Scientist: The target is a CENP-V/GFA domain-containing protein: MNVKYSGQCLCGEISYSVDIEPMFTGNCHCKDCQRSSGSAFIPAMIFPEKNVAVSGEVKYFESQADSGHMHKRGFCPNCGSQLFARFSNMPGVLGIKAGTLDDSSNYVPKLDFHVGSAAPWDFMNPDLPKKKGSAQS

The starting binder is an antibody Fv: VH: QVQLVQSGAEVKKPGSSVKVSCKASGYIFGVPFIHWVRQAPGQGLEWMGVIFIVFGSADYNQRFKGRVTITADESTSTAYMELSSLRSEDTAVYYCAREDPDLVALAYWGQGTLVTVSS VL: DIVMTQTPLSLSVTPGQPASISCRSSRSLVMLDGDSLLHWYLQKPGQSPQLLIYKASNRAIGVPDRFSGSGSGTDFTLKISRVEAEDVGVYYCSQSRTLLVTFGQGTKLEIK

Predicted complex (target, then binder):
């Protein structure tokens, strides 16, 4: 296996490796992402699940998004770090929160999306494309 | 039941372009990837590219990059493949196909679209 | 790119007799979980390809048990225990280990 990315939770009990480039990268500024992270946005990388190896026991919190899709947020039950996302409208796809990467320089976002929900203190790179709603809005 | 329905056969002149559609049904929000595969007469299967419908992200076989553009309309669950600068060697049946996320294999195939490029 | 090589490229088989097709990949198809992402497809005359075997050895829904797949890593085999008239067509192996899918050259199966 040719590992391209790796990452872990704060305590190190959950780790992952990835052998492919992401299908999508972008910063999600939606309110659910703000509340779940305690931050201004989630730096998201999207991969086929088949290309991600996860070690450790991940716990998921399930919620319904405004679109009606179920969203599962994976976190470490020991340290609370949020690492993963799964979506009912994207079976076989795994989201990885880029803040958990071992090498943070590997995250290159393509856009900021859901910026219509962004906090007033959310300072963004002005050169990055902005979407008021979803990445395809 | 998942179905992939493609647009009809086309006859094209060299140098023109063709755009083939592939509509997925049976999954309103569960068709994340559509692959395009072509087959020239008497030849094997050749993978052209894939699109991640939700984000509109496409990856291409380098052989076709520059001539092929794959796009999608999530609202209609439809993928499109456009091949430009057509040559007689592009005469083929063009298939769309979808992975099953559990099988990790191309489990669903469209009926195919014959594109004939006649000089 | 992962190159897939099938042998033989053509088979002519008497009905009721066995058939065997080999597929070799230029790189290992093993996933992190140990599965090999090698699949077999049958394209019957005038039809789209249809999935026969996924992850080296699992039969797709509706595929008769006379079809079996084996192998791991780089070397794979499709076997038909008793060839029937309806098995005529071209058999392809394929890998989905990468987003760039590749196919073997195909093996044409005919009834003699």
């Amino acid at each position: 296996m040719n590992v391209k990315y790796s990452g872990q939770c704060l305590c190190g009990e959950i780790s992952y490796s990835v052998d492919i480039e992401p299908m999508f990268t972008g910063n999600c500024h939606c309110k659910d992402c703000q509340r779940s992270s305690g931050s201004a946005f989630i730096p998201a990388m999207i991969f086929p699940e088949k290309n991600v190896a996860v070690s450790g026991e991940v716990k998921y919190f399930e919620s319904q998004a405004d679109s009606g899709h179920m969203h599962k947020r994976g976190f470490c039950p020991n340290c609370g770090s949020q690492l993963f996302a799964r979506f009912s409208n994207m079976p076989g796809v795994l989201g990885i929160k880029a803040g958990t990467l071992d090498d943070s320089s590997n995250y290159v976002p393509k856009l900021d999306f859901h910026v219509g929900s962004a906090a007033p203190w959310d300072f963004m790179n002005p050169d990055l494309p902005k979407k008021k709603g979803s990445a395809q809005s | 039941q998942v179905q992939l329905v493609q647009s009809g056969a086309e006859v094209k002149k060299p140098g023109s372009s063709v755009k083939v559609s592939c509509k997925a049904s049976g999954y309103i929000f569960g068709v994340p990837f559509i692959h395009w595969v072509r087959q020239a007469p008497g030849q094997g299967l050749e993978w052209m590219g894939v699109i991640f419908i939700v984000f509109g992200s496409a990856d291409y076989n380098q052989r076709f990059k520059g001539r092929v553009t794959i796009t999608a309309d999530e609202s209609t669950s439809t993928a499109y493949m456009e091949l430009s600068s057509l040559r007689s060697e592009d005469t083929a049946v063009y298939y769309c196909a979808r992975e099953d996320p559990d099988l990790v294999a191309l489990a669903y195939w469209g009926q195919g679209t014959l594109v004939t490029v006649s000089s | 790119d992962i190159v897939m090589t099938q042998t033989p490229l053509s088979l002519s088989v008497t009905p009721g007799q066995p058939a065997s097709i080999s597929c070799r990949s230029s790189r290992s198809l093993v996933m992190l979980d140990g599965d090999s992402l090698l699949h077999w497809y049958l394209q019957k005359p005038g039809q789209s390809p249809q999935l026969l075997i996924y992850k080296a050895s699992n039969r797709a829904i509706g595929v008769p048990d006379r079809f079996s797949g084996s192998g791991s890593g780089t070397d794979f085999t499709l076997k038909i225990s008793r060839v029937e008239a309806e098995d005529v067509g071209v058999y392809y192996c394929s890998q989905s280990r990468t987003l760039l899918v590749t196919f073997g050259q195909g093996t044409k199966l005919e009834i003699k």

Where do they meet?

Colleague: The structures and binding changes here are all computed predictions, not measurements. Numbering is sequential along each chain; binder residues carry VH or VL, and the rest are the target's. VH, chiefly through CDR-H2, covers a hydrophobic patch of Met23, Phe24, Ile46, Met90 and Val93. VL gathers around Lys50 and Asn51 and forms a salt bridge with Asp19. Each round mutates the template, meaning the best design so far.

Scientist: What happens with VH Ser57 to Val plus VL Met31 to His?

Colleague: VH Ser57 hydrogen-bonds to the Met23 backbone, and VL Met31, in CDR-L1, rests against Lys50. The pair is predicted to impair binding. No reliable pose emerges. Valine lacks the hydroxyl for that bond, but either mutation could be responsible.

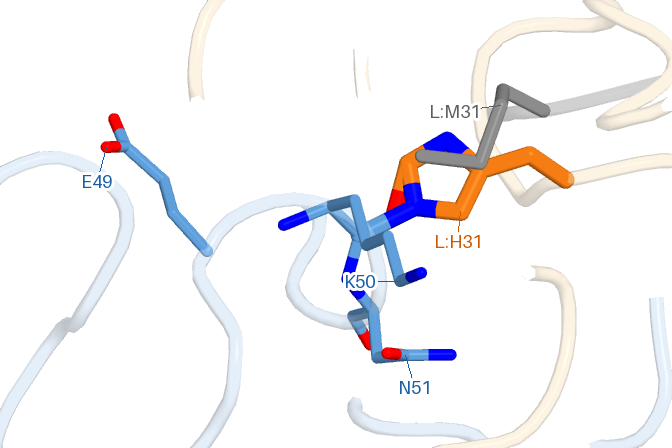
VL Met31 to His near target Lys50 and Asn51, with the old side chain gray, the new one orange and target residues blue. These views use one predicted model apiece and draw its polar contacts as dashes; the description keeps to bonds found in a majority of the models.

Scientist: And VH Gly56 to Met?

Colleague: This CDR-H2 glycine only grazes Gln136. Methionine is predicted to diminish binding. Its placement is uncertain, though a long hydrophobic chain may be a poor match for this polar neighbor.

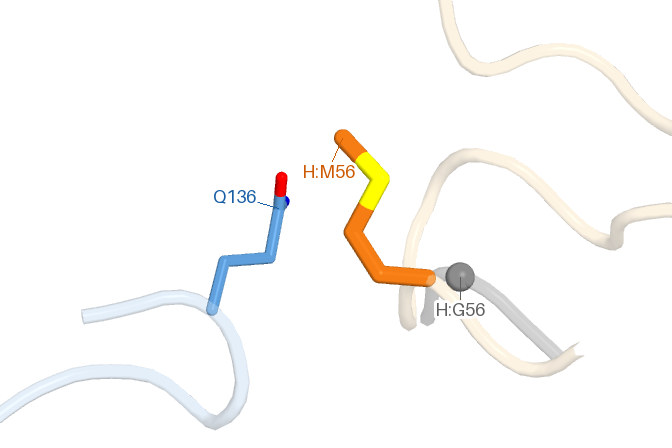
VH Gly56 to Met beside target Gln136.

Scientist: What about VH Gly30 to Glu, VH Phe52 to Asn and VH Phe55 to Trp together?

Colleague: VH Gly30, in CDR-H1, brushes Asn89. Both CDR-H2 phenylalanines contact Ile46 and Met90, with VH Phe52 also covering Met23 and Val93, and VH Phe55 reaching Phe24 and Ala135. The combination is predicted to impair binding. It has no dependable pose; disturbed hydrophobic packing is plausible, but the effects cannot be separated.

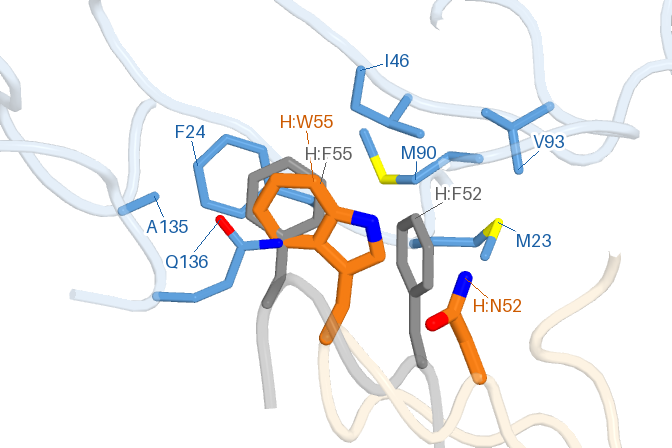
VH Phe55 to Trp and VH Phe52 to Asn among target Met23, Phe24, Ile46 and Met90.

Scientist: How do VL Ser96 to Arg and VL Arg97 to Glu fare?

Colleague: In CDR-L3, VL Ser96 has a backbone hydrogen bond to Lys50, while VL Arg97 has one to Asn51 and pairs with Asp19. Changing both is predicted to diminish binding. The geometry is unresolved, but each mutation would bring like charges together: arginine near Lys50, glutamate near Asp19.

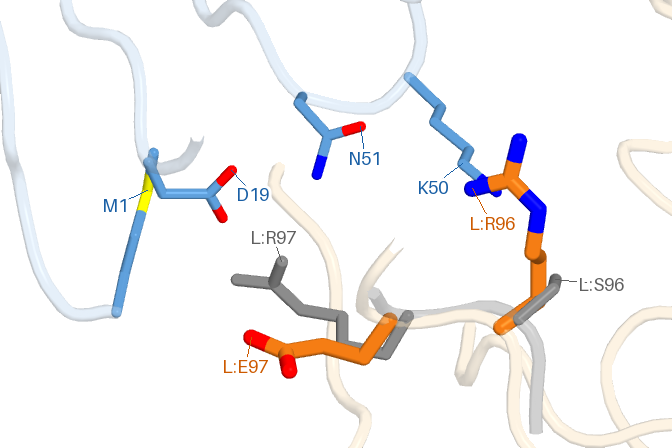
VL Arg97 to Glu and VL Ser96 to Arg, laid onto the template's pose, with target Asp19, Lys50 and Asn51.

Scientist: Suppose VH Phe52 to Asn comes with VL Leu32 to Ile?

Colleague: VH Phe52 lies on the hydrophobic patch, and VL Leu32 touches Met1 and Ala53. This round is predicted to impair binding. Without a trustworthy pose, I can only suspect the small polar asparagine, the more drastic of the two changes.

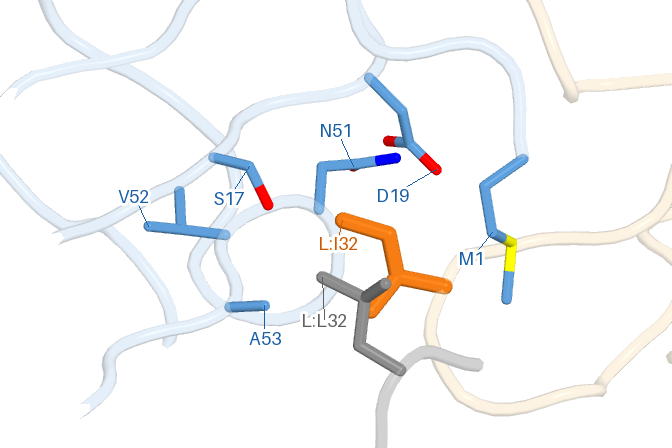
VL Leu32 to Ile near target Met1 and Ala53.

Scientist: What does VH Ser57 to Val do alone?

Colleague: It removes the hydroxyl that bonds to the Met23 backbone, and is predicted to diminish binding. Valine cannot be placed reliably, but the lost bond is a likely cause. This mutation could also account for the first round, leaving the histidine's effect unknown.

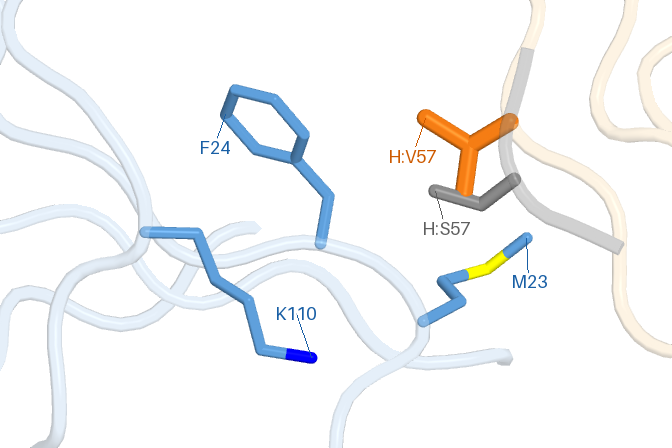
VH Ser57 to Val beside target Met23 and Phe24.

Scientist: And VH Gly56 to Thr, VH Ser57 to Arg and VL Leu37 to Lys?

Colleague: The glycine skims Gln136, the serine bonds to Met23, and the CDR-L1 leucine leans on Lys50. Together the mutations are predicted to impair binding, so the starting design remains the template. The new contacts are unclear. Arginine may be too long to replace serine's bond, and lysine could repel Lys50.

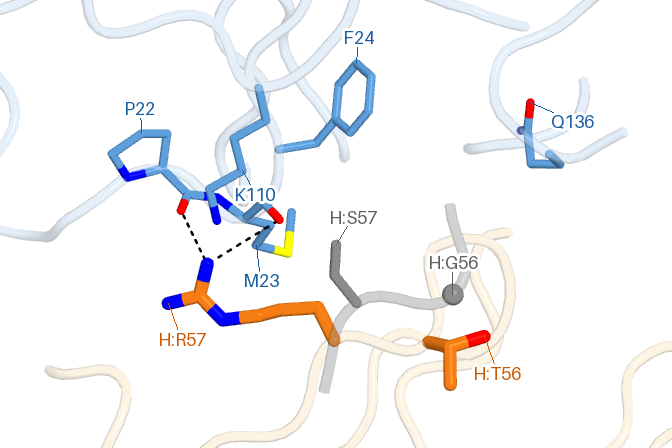
VH Ser57 to Arg and VH Gly56 to Thr near target Met23, Lys110 and Gln136.

Scientist: What about VH Pro32 to Thr?

Colleague: This CDR-H1 proline makes only glancing contact with Pro91 and Val93. Threonine is predicted to improve binding and joins the template. It hydrogen-bonds to the Pro91 backbone, which probably explains the gain, since proline has no donor to offer.

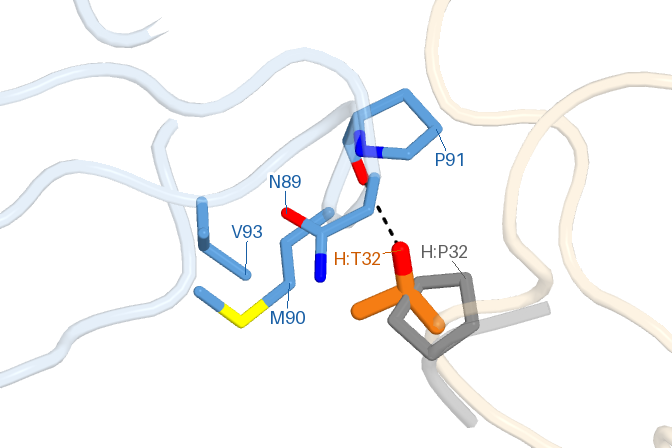
VH Pro32 to Thr with target Met90, Pro91 and Val93.

Scientist: And next door, VH Val31 to Asn?

Colleague: The valine has no lasting contact with the target. Replacing it is predicted to diminish binding sharply. No reliable pose results, and contacts do not explain the loss; perhaps valine supports the shape of CDR-H1.

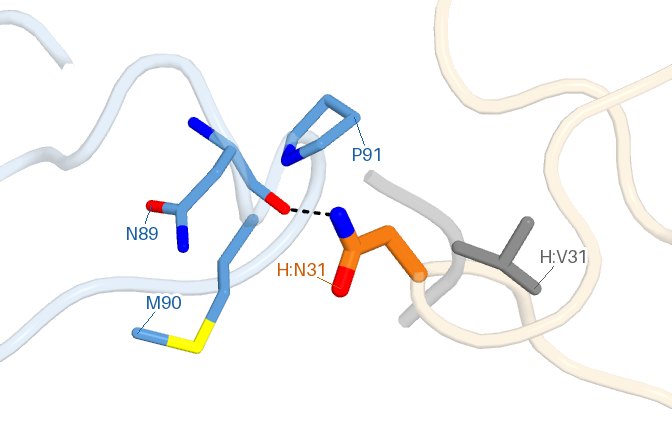
VH Val31 to Asn near target Asn89, Met90 and Pro91.

Scientist: How does VH Phe55 to Trp do by itself?

Colleague: The phenyl ring nestles among Phe24, Ile46, Met90 and Ala135. Tryptophan is predicted to impair binding severely. Its position is uncertain, but the larger ring may not fit that space.

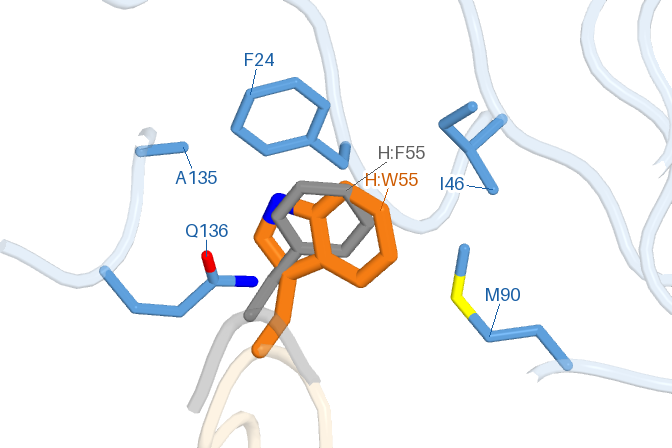
VH Phe55 to Trp among target Phe24, Ile46, Met90 and Ala135.

Scientist: What comes of VL Met31 to Gln?

Colleague: In the template, the methionine lies against Lys50 and Asn51. Glutamine is predicted to boost binding and is carried forward. It hydrogen-bonds to the Lys50 backbone, suggesting that similar reach with a polar tip suits this spot. Elsewhere, VH Thr32 gains contact with Met90, and VH Phe55 with Gln136.

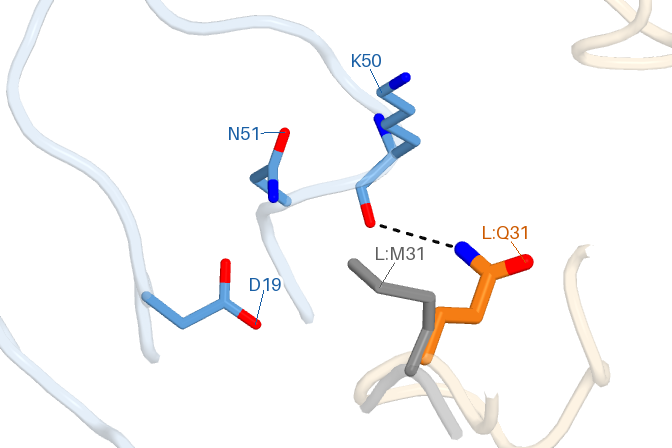
VL Met31 to Gln beside target Lys50 and Asn51.

Scientist: What about VH Thr32 to Ala, VH Phe55 to Leu and VL Arg97 to Lys?

Colleague: VH Thr32 touches Met90 and bonds to Pro91; VH Phe55 contacts Phe24, Met90 and Gln136; VL Arg97 pairs with Asp19. The set is predicted to diminish binding greatly. Leucine still sits on the patch and lysine keeps the salt bridge, but alanine hardly reaches Pro91, and VH Phe52 loses Ile46. Hydrogen bonds gained to Gln136, Asn51 and Met23 apparently do not compensate. Losing threonine's bond is one plausible cause, though nothing isolates it.

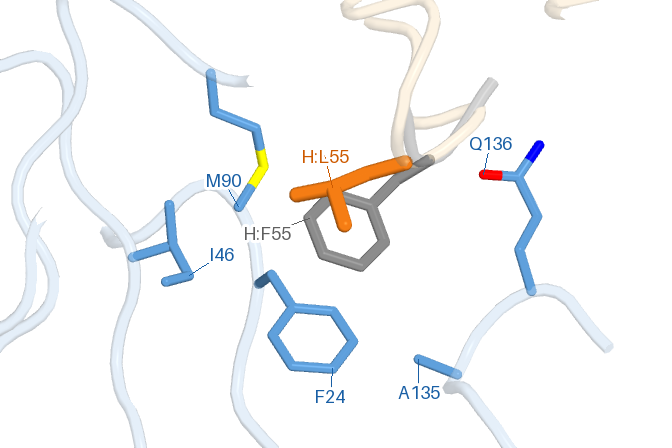
VH Phe55 to Leu with target Phe24, Ile46, Met90 and Gln136.

Scientist: And VL Arg97 to Glu alone?

Colleague: The arginine forms the salt bridge with Asp19. Reversing its charge is predicted to impair binding strongly. There is no dependable structure, but repulsion between the carboxylates is the likely reason.

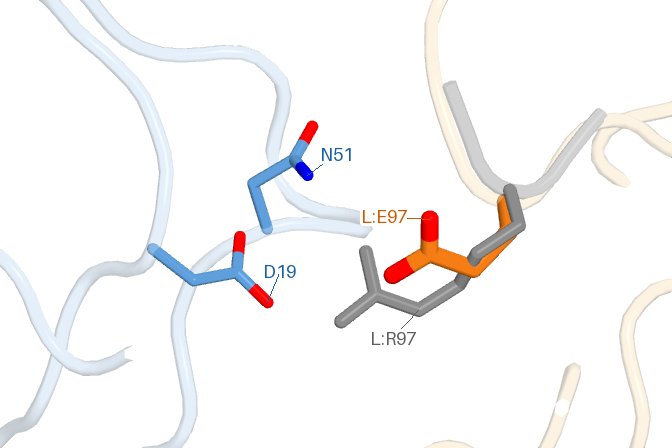
VL Arg97 to Glu, laid onto the template's pose, with target Asp19 and Asn51.

Scientist: How about VH Gly30 to Ser, VH Phe52 to Leu and VH Gly56 to Asp?

Colleague: VH Gly30 grazes Ser88, Asn89 and Pro91; VH Phe52 covers Met23, Ile46, Met90 and Val93; VH Gly56 now has no stable contact. The trio is predicted to improve binding and becomes the template. Serine bonds to the Ser88 backbone and meets Pro91, leucine retains only Met23, and aspartate brushes Gln136. VH Phe33 gains Pro48, VH Ile53 makes a backbone bond to Gln136, and VH Phe55 trades Gln136 for Ile46. Meanwhile VL Gln31 loses its Lys50 bond, and VL Leu32 a contact with Ser17. The interface may be settling differently, and no single mutation can take the credit.

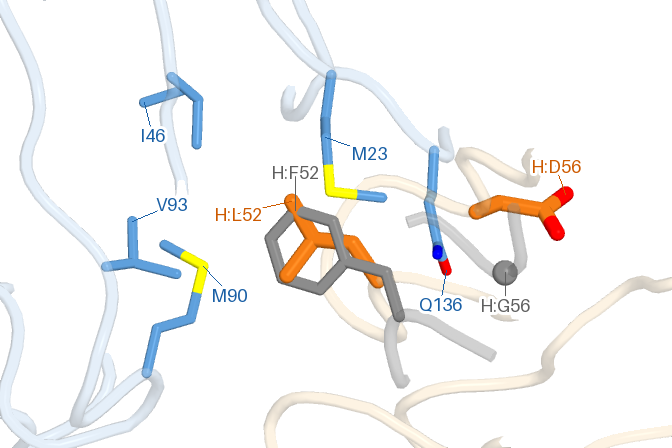
VH Phe52 to Leu and VH Gly56 to Asp with target Met23, Ile46, Met90 and Gln136.

Scientist: What happens with VL Leu32 to Val plus VL Leu100 to Gln?

Colleague: VL Leu32 rests on Ala53, while VL Leu100, in CDR-L3, has no persistent target contact. The pair is predicted to boost binding, and both are kept. Valine still touches Ala53 and glutamine finds no steady partner on the target, so the contacts leave this gain unexplained.

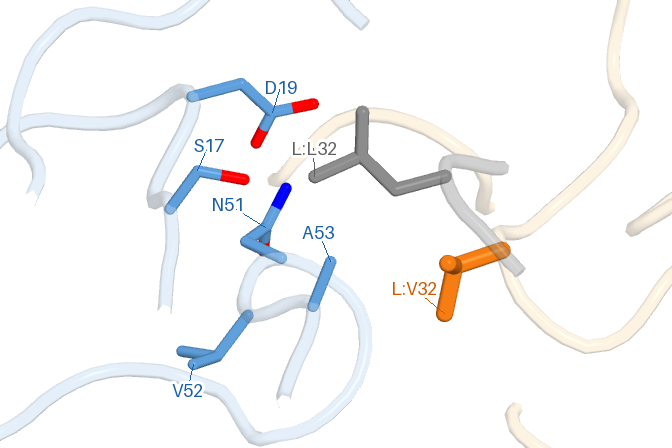
VL Leu32 to Val near target Ser17 and Ala53.

Scientist: Which design comes out best overall?

Colleague: That one, which carries VH Ser30, Thr32, Leu52 and Asp56 with VL Gln31, Val32 and Gln100. Together these are predicted to improve binding greatly over the start, and the interface is modelled with confidence. Its sequence is: VH: QVQLVQSGAEVKKPGSSVKVSCKASGYIFSVTFIHWVRQAPGQGLEWMGVILIVFDSADYNQRFKGRVTITADESTSTAYMELSSLRSEDTAVYYCAREDPDLVALAYWGQGTLVTVSS VL: DIVMTQTPLSLSVTPGQPASISCRSSRSLVQVDGDSLLHWYLQKPGQSPQLLIYKASNRAIGVPDRFSGSGSGTDFTLKISRVEAEDVGVYYCSQSRTLQVTFGQGTKLEIK

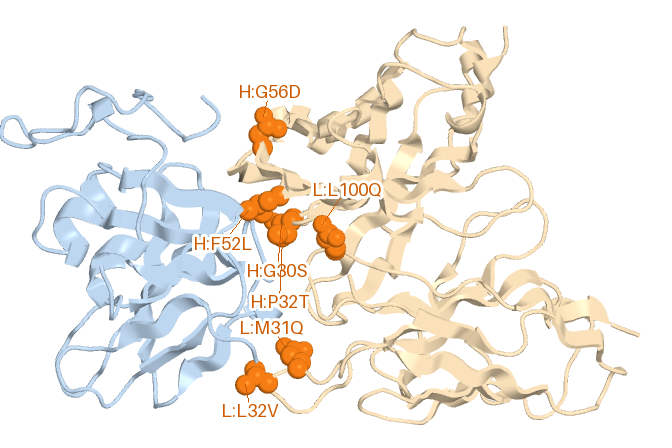
The final complex, with the target pale blue, the binder pale orange and side chains that differ from the start as orange spheres.

Scientist: So what does this target want from a binder?

Colleague: The predictions favor hydrophobic side chains over the patch around Met23 and Met90, supplied by VH Phe33, VH Leu52, VH Val54 and VH Phe55. Around it they favor small hydroxyl residues that bond to the target's backbone: VH Thr32 to Pro91 and VH Ser57 to Met23. They also favor a positive charge at VL 97 facing Asp19, and glutamine at VL 31 beside Lys50.

They argue against tryptophan at VH 55, valine at VH 57, methionine at VH 56, glutamate at VL 97, and asparagine at VH 31, despite that position's lack of steady contact. Asparagine at VH 52 and positive charges near Lys50 also look unfavorable, though that evidence comes only from combined mutations.